Mutating a minibinder against the ribonuclease inhibitor of Dyadobacter chenwenxiniae

The binder covers a surface of the Dyadobacter chenwenxiniae ribonuclease inhibitor made up of an acidic helix, the loops beside it and a neighbouring patch of aromatic and proline residues. The binder itself is a helical protein of 89 residues. All structures and binding effects here are computed, not measured, and may be mistaken.

Target: MKIQLTIQGSSIRGISSFYDEINRVFMADEEWQIADSLDALDDLLYGGFGAARGATELEINWADVEFSRTALGYEETKRYYLGKLKPGSPFNKAFFLEKLKALNNGNGKTYFDLVMEIFSSHANITILTNQR

Starting binder: GLSAREKLDKLKEKLEKAKTLDEVKNVAYRLAQLFEQTGGEGLNDGPNSPRAAIAKLEKVSDLEEAKEIVRELIKLVSMFVEAYEKWLQ

Modelled complex:
Amino acid sequence: MKIQLTIQGSSIRGISSFYDEINRVFMADEEWQIADSLDALDDLLYGGFGAARGATELEINWADVEFSRTALGYEETKRYYLGKLKPGSPFNKAFFLEKLKALNNGNGKTYFDLVMEIFSSHANITILTNQR
Amino acid sequence: GLSAREKLDKLKEKLEKAKTLDEVKNVAYRLAQLFEQTGGEGLNDGPNSPRAAIAKLEKVSDLEEAKEIVRELIKLVSMFVEAYEKWLQ
Repeated sequence: MKIQLTIQGSSIRGISSFYDEINRVFMADEEWQIADSLDALDDLLYGGFGAARGATELEINWADVEFSRTALGYEETKRYYLGKLKPGSPFNKAFFLEKLKALNNGNGKTYFDLVMEIFSSHANITILTNQR
Repeated sequence: GLSAREKLDKLKEKLEKAKTLDEVKNVAYRLAQLFEQTGGEGLNDGPNSPRAAIAKLEKVSDLEEAKEIVRELIKLVSMFVEAYEKWLQ
């Protein structure tokens, strides 16, 4: 079954609103929401739950994708890693410090890049970014 | 919204009430999400991780065996939830 969904890219102001939009699009019929994490997004796209369940092909129209790219750019990504590194954090400091260092050295990927890589790793998913 | 501790408590209850393998798998998916929310992001490659538990569930046909796998996962997630809730205080 082919399923078609639209991500409203102009609604994405940062990582939190990105996951708000993902949950709105994919989890509308579920009693729960995915976490704000790339691994959570990857698990969602596997198709065991949410709107991806039962899809043999998933076509995603990412409207206004350039707004999303900017909102999930370098500054938002840096702020995200710094947030995980605050004193007392339960998150893996070595993992997030390595990511922050790569970003500061100009070798890191933005959050948008990482999201697109996750979508690209699922062969049944096509992302359309050419129009609103 | 529900706290991480409240989410965990509801998932424990759902696990014990589950009557099908699909219901048990759904609890595991939700525990994986809670794990990542509470400090587990970047730690999904370990042999006792939520992804490893889900992989074991794909090979199991017995409901009680499936529940036991998820009970072990709950022990891990509980540790993360407790650390996370302390951090928020």

Each variant is made from the best design so far and compared with it.

1. Problem: Arg51, in the binder's third helix, forms salt bridges with target Asp42 and Asp43 and hydrogen-bonds to the backbone of target Asp39. Does R51V weaken binding? Solution: Yes, predicted binding is weaker, and the starting design stays. The variant cannot be placed reliably on the target. Valine is short and uncharged, so it probably leaves the aspartates without a partner.

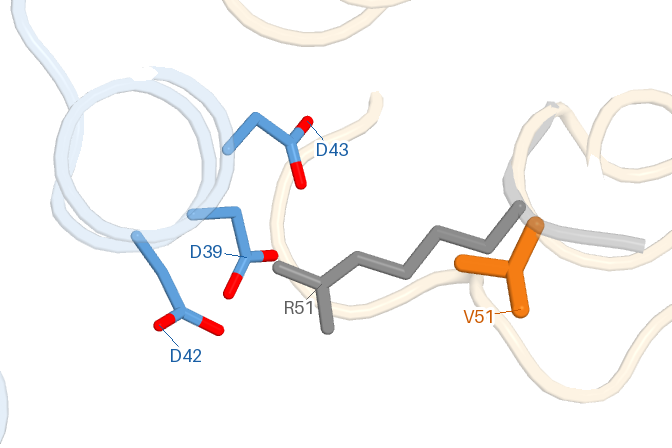
R51V laid onto the earlier design's pose near target Asp39, Asp42 and Asp43, with the old side chain gray, the new one orange and target residues blue. Only one of the repeated predictions is pictured each time, with dashes for its possible hydrogen bonds; a bond that most other predictions lack is treated as absent in the text.

2. Problem: Binder loop residue Glu41 rests against target Ser37 and Phe96 and hydrogen-bonds to target Tyr80. Describe how the E41I variant binds. Solution: It is predicted to bind more weakly and is dropped. No trustworthy pose emerges. Isoleucine might suit the aromatic neighbours, but its side chain cannot hydrogen-bond, which may explain the loss.

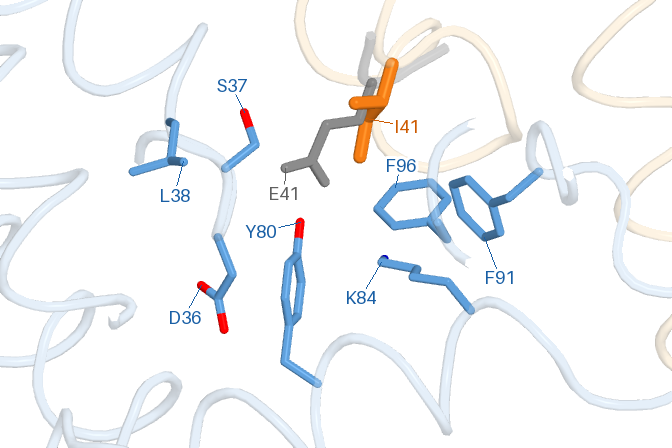
E41I beside target Ser37, Tyr80, Lys84 and Phe96.

3. Problem: Predict the effect of E41Y, which replaces the same glutamate beside target Ser37, Tyr80 and Phe96. Solution: Complex formation is predicted to be disfavoured, so Glu41 stays. The pose is again uncertain. Tyrosine can hydrogen-bond, but its bulky, neutral ring is probably a poor substitute for a flexible acid.

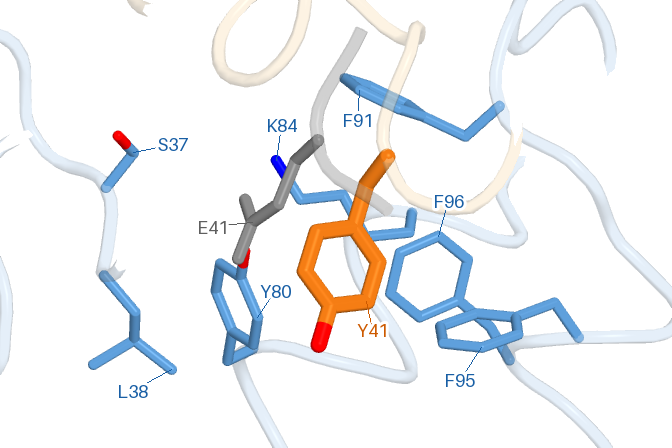
E41Y among target Tyr80, Phe91, Phe95 and Phe96.

4. Problem: Binder Gly39, in the same loop, grazes target Pro90, Phe91 and Asn92. Does G39A weaken binding? Solution: Yes, in the model it does, and the mutation is discarded. The complex has no dependable arrangement. The added methyl may crowd the target, or the loop may need a backbone shape that glycine adopts more easily.

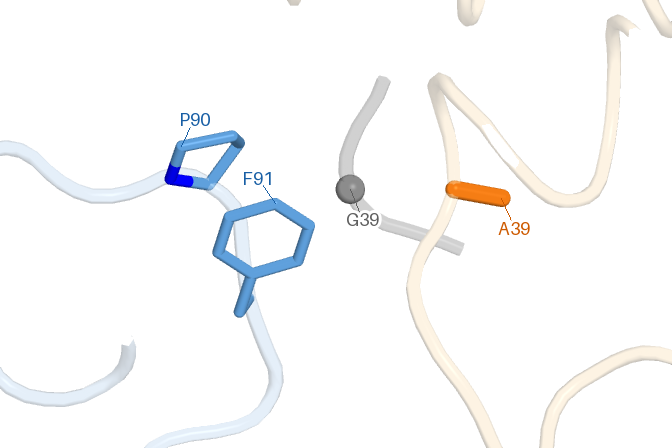
G39A near target Pro90 and Phe91.

5. Problem: Binder loop residue Gly42 lightly touches target Asp39 and Phe95. Describe how the G42S variant binds. Solution: Weaker binding is expected, and the starting design remains the best so far. With no reliable pose to inspect, one can only suggest that serine restricts the loop or lacks room.

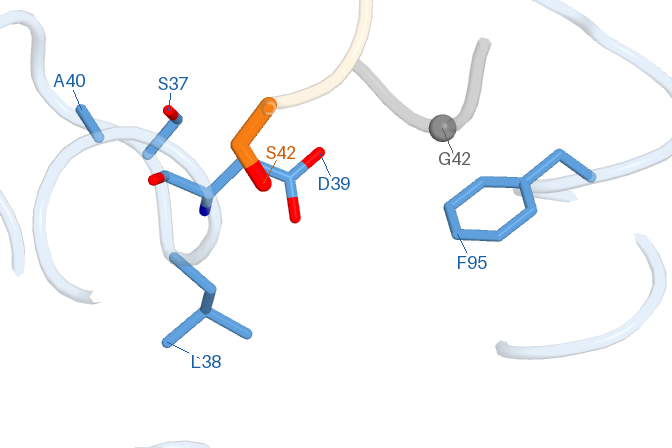
G42S laid onto the earlier design's pose, near target Asp39 and Phe95.

6. Problem: Arg30, in the binder's second helix, forms a salt bridge with target Glu31 and lies against target Trp32. Predict the effect of R30Q. Solution: Complex formation is predicted to be favoured, and R30Q is carried forward. Gln30 keeps the tryptophan contact without the salt bridge, while binder Glu41 gains a hydrogen bond to the backbone of target Leu38. The bridge seems dispensable, and losing it may let the binder settle differently.

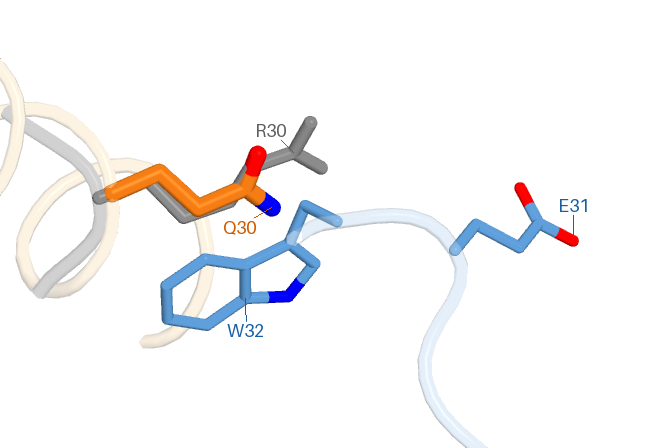
R30Q beside target Glu31 and Trp32.

7. Problem: Binder Asp62 sits in a loop and makes no lasting contact with the target. Does D62S weaken binding? Solution: No, predicted binding is essentially unchanged, and the mutation is not adopted. Serine also stays clear of the target, which probably explains the indifference.

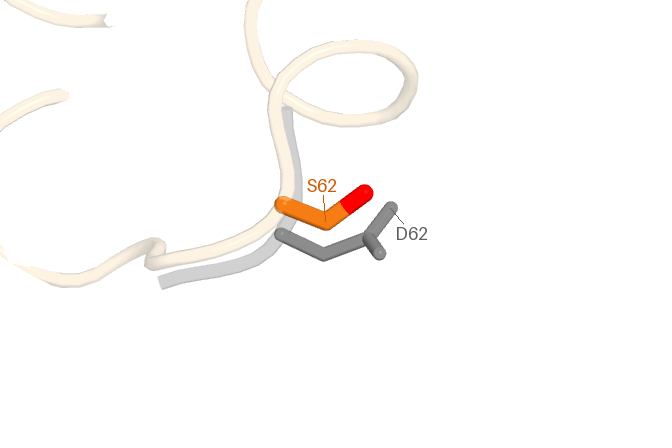
D62S, with no target residue close enough to draw.

8. Problem: Glu36, in the binder's second helix, touches target Asp39 and hydrogen-bonds to the Ala40 backbone, with its charge close to Asp39 and Asp43. Describe how the E36S variant binds. Solution: It is predicted to bind far more tightly and becomes the best design so far. Ser36 only brushes target Ser37, Asp39, Ala40 and Phe91. Binder Glu41 trades its hydrogen bond to target Tyr80 for bonds to Ser37 and the Asp39 backbone. Relief of repulsion between acids is the likely benefit.

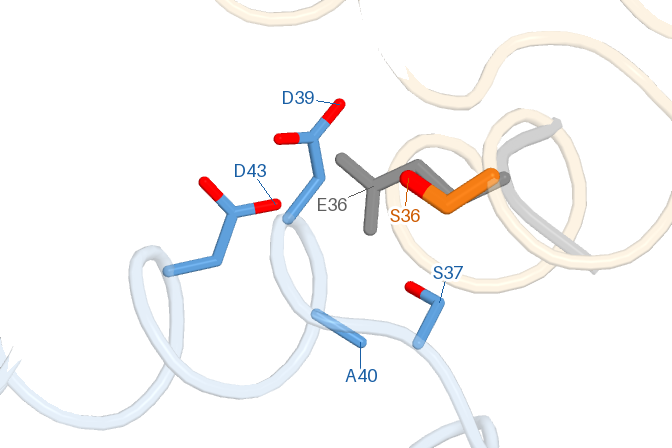
E36S beside target Ser37, Asp39, Ala40 and Asp43.

9. Problem: Binder loop residue Ser49 has no persistent partner on the target. Predict the effect of S49T. Solution: Complex formation is computed to be favoured, and S49T is kept. Threonine makes no regular contact either, so the contacts do not explain the gain.

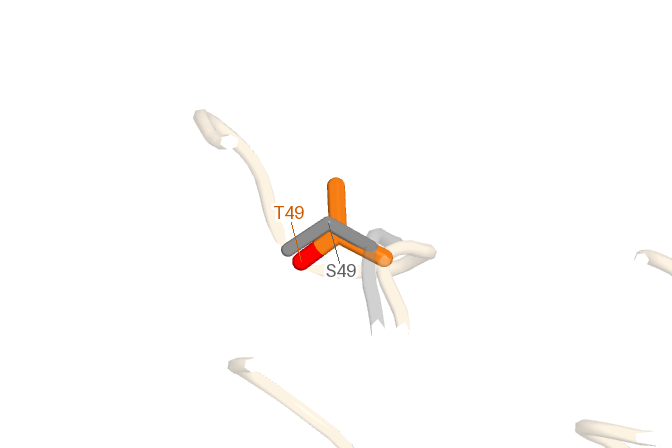
S49T, with no target residue near enough to show.

10. Problem: Binder Arg51 pairs with target Asp42 and Asp43, while Ala83, in the binder's fourth helix, skims target Pro90. Do R51K and A83H together weaken binding? Solution: Yes, predicted binding is far weaker, and neither is kept. His83 packs against Pro90, but Lys51 holds no steady contact, and binder Gln33 and Glu41 lose hydrogen bonds to the target backbone. Lysine may lack the reach and broad bonding group of arginine, though the two mutations' effects cannot be separated.

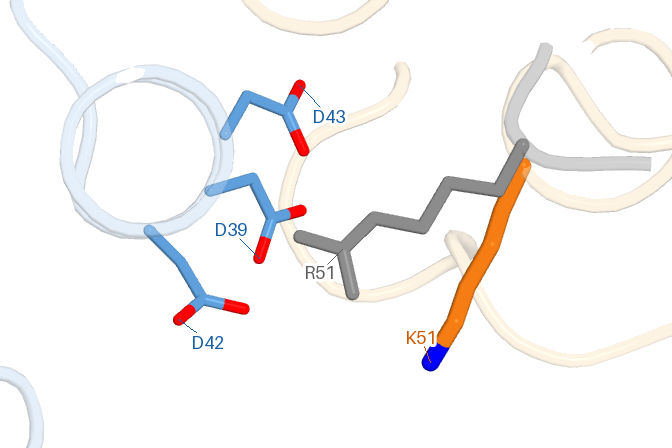
R51K near target Asp39, Asp42 and Asp43.

11. Problem: Binder Glu41 now hydrogen-bonds to target Ser37 and the backbone of Leu38 and Asp39, and packs against Asp39, Phe91 and Phe96. Describe how the E41D variant binds. Solution: It is predicted to bind far more weakly and is set aside. Asp41 bonds to target Ser37, Tyr80 and the Asp39 backbone, but loses Leu38 and both phenylalanines. Since the charge is unchanged, length probably matters.

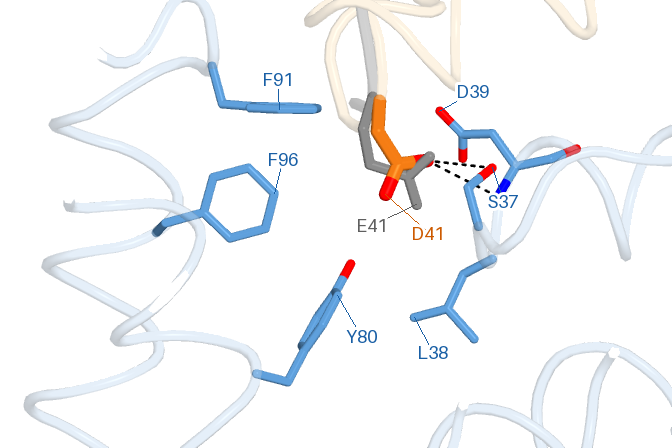
E41D among target Ser37, Leu38, Asp39, Tyr80, Phe91 and Phe96.

12. Problem: Predict the effect of R51M, which replaces the binder arginine bridging target Asp42 and Asp43. Solution: Complex formation is predicted to be strongly disfavoured, so Arg51 stays. Methionine just reaches Asp43, both salt bridges vanish, and binder Glu41 rearranges its hydrogen bonds. A long side chain without charge is apparently not enough.

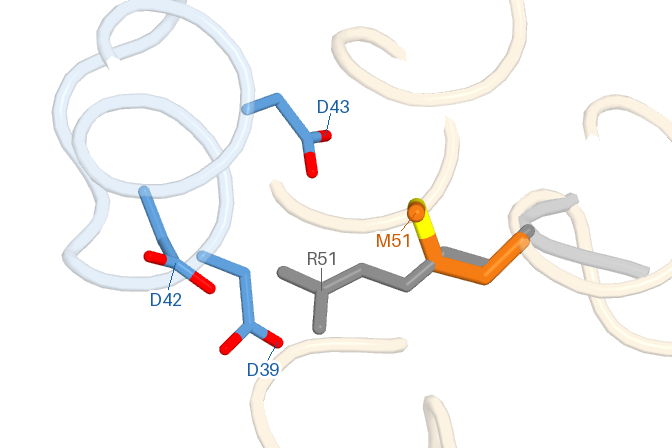
R51M near target Asp39, Asp42 and Asp43.

13. Problem: Tyr84, in the binder's fourth helix, lies against target Pro90 and Phe91. Does Y84R weaken binding? Solution: Yes, the model gives much weaker binding, and tyrosine is retained. Arginine hardly meets either residue, and contacts gained elsewhere, such as binder Gln37 against target Ala35, do not compensate. This nonpolar patch probably prefers a flat ring to a charged chain.

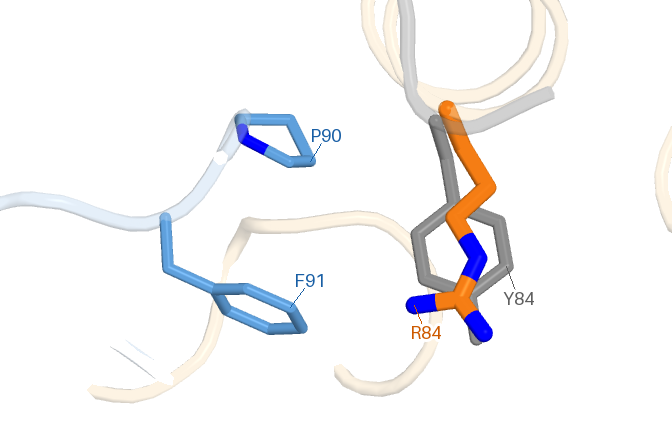
Y84R beside target Pro90 and Phe91.

14. Problem: Binder Ser36 brushes target Ser37, Asp39, Ala40 and Phe91, and binder loop residue Asp45 has no stable contact. Describe how the variant with S36Y and D45P binds. Solution: It is predicted to bind more tightly, and both mutations are carried forward. Tyr36 packs against target Ser37, Asp39, Ala40 and Asp43 and hydrogen-bonds to Asp43. Binder Glu41 swaps its bond to target Ser37 for one to Tyr80 and a salt bridge with Lys84, while binder Gln33 leaves target Ala40. Pro45 stays off the target. The ring may fill space and the proline may stiffen the loop, but neither can be credited alone.

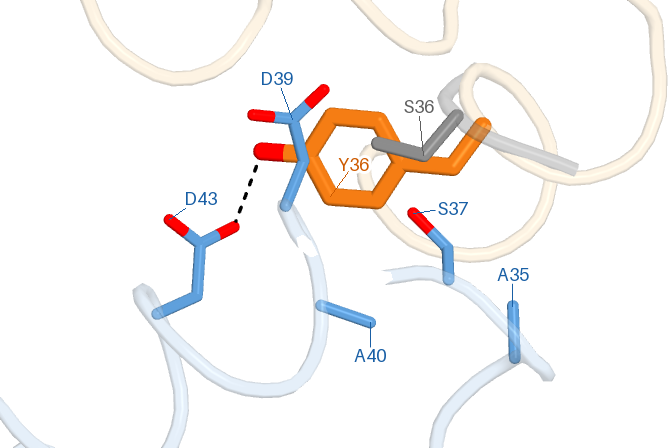
S36Y beside target Ser37, Asp39, Ala40 and Asp43.

15. Problem: Binder Tyr36 covers target Ser37, Asp39, Ala40 and Asp43 and hydrogen-bonds to the last. Predict the effect of Y36H. Solution: Complex formation is expected to be strongly disfavoured, and Tyr36 stays. Histidine keeps the hydrogen bond but packs only against Asp39 and Ala40, and binder Asn44 loses its hold on target Asp39. Since small serine is tolerated here, the trouble may be a ring that fits badly and disturbs its neighbours, rather than size alone.

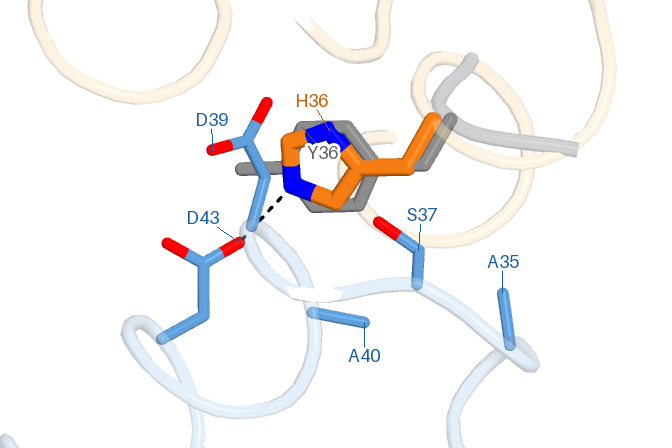
Y36H beside target Ser37, Asp39, Ala40 and Asp43.

16. Problem: Binder Arg51 still bridges target Asp42 and Asp43. Does R51I weaken binding? Solution: Yes, predicted binding is weaker, and the mutation is dropped. Isoleucine finds no lasting partner, and binder Asn44 loses its hydrogen bond to target Asp39, although binder Trp87 gains one to the backbone of target Gly88. The missing salt bridges are again the likely cause.

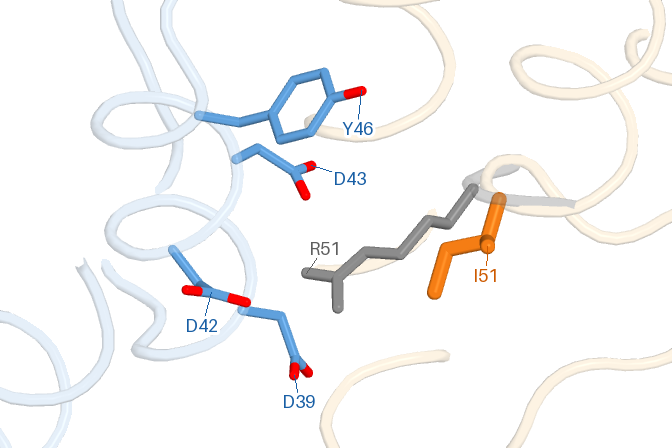
R51I near target Asp39, Asp42, Asp43 and Tyr46.

17. Problem: Met79, in the binder's fourth helix, has no regular contact with the target. Describe how the M79P variant binds. Solution: It is predicted to bind about as well as the best design so far and is not adopted. Pro79 also makes no steady contact, and binder Asn44 loses its hydrogen bond to target Asp39. Proline usually disrupts helices, so this outcome is no assurance that the fold tolerates it.

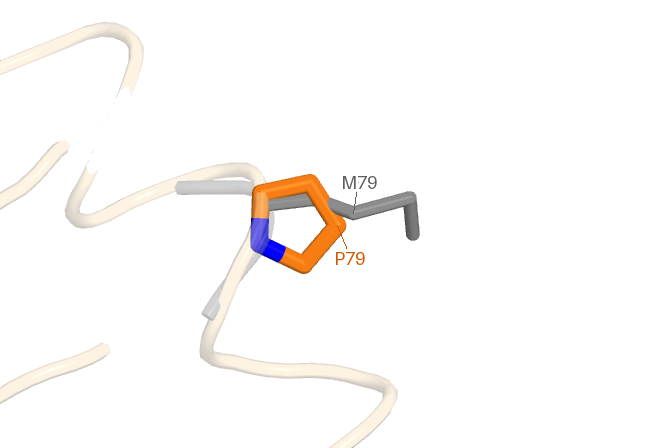
M79P, with no target residue within drawing range.

The best design overall is variant 14, which differs from the start by R30Q, E36Y, D45P and S49T. It is predicted to bind far better than the starting binder, and its interface is modelled with confidence.

Final binder: GLSAREKLDKLKEKLEKAKTLDEVKNVAYQLAQLFYQTGGEGLNPGPNTPRAAIAKLEKVSDLEEAKEIVRELIKLVSMFVEAYEKWLQ

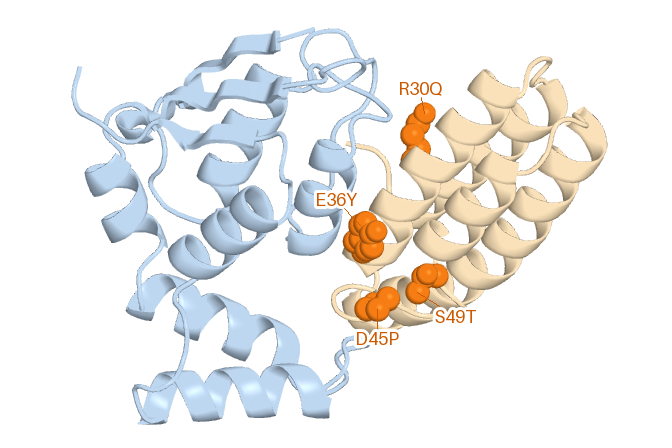
The final complex, with the target pale blue, the binder pale orange and side chains that differ from the start as orange spheres.

Against the target's acidic helix, the predictions favour arginine at binder position 51, pairing with target Asp42 and Asp43, and a neutral residue at position 36. Serine there improves greatly on glutamate, and tyrosine, accompanied by Pro45, does better still. In the binder loop they favour glycines at 39 and 42 and a full-length glutamate at 41, which reaches target Tyr80, Lys84, Phe91 and Phe96. They also prefer glutamine to arginine at binder position 30, against target Trp32, tyrosine to arginine at 84, and, for unclear reasons, threonine to serine at 49.

Other binder residues contribute to the modelled interface but are untested by mutation. Tyr29 and Gln33 pack against target Trp32, Asn44 hydrogen-bonds to target Asp39, and Trp87 covers the target loop from Pro87 to Pro90.

The predictions argue against glutamate or histidine at binder position 36, side chains on the two loop glycines, a shorter acid or a bulky neutral residue at 41, and nonpolar residues at 51. Even lysine at 51, tried only alongside A83H, fails to keep the modelled salt bridges.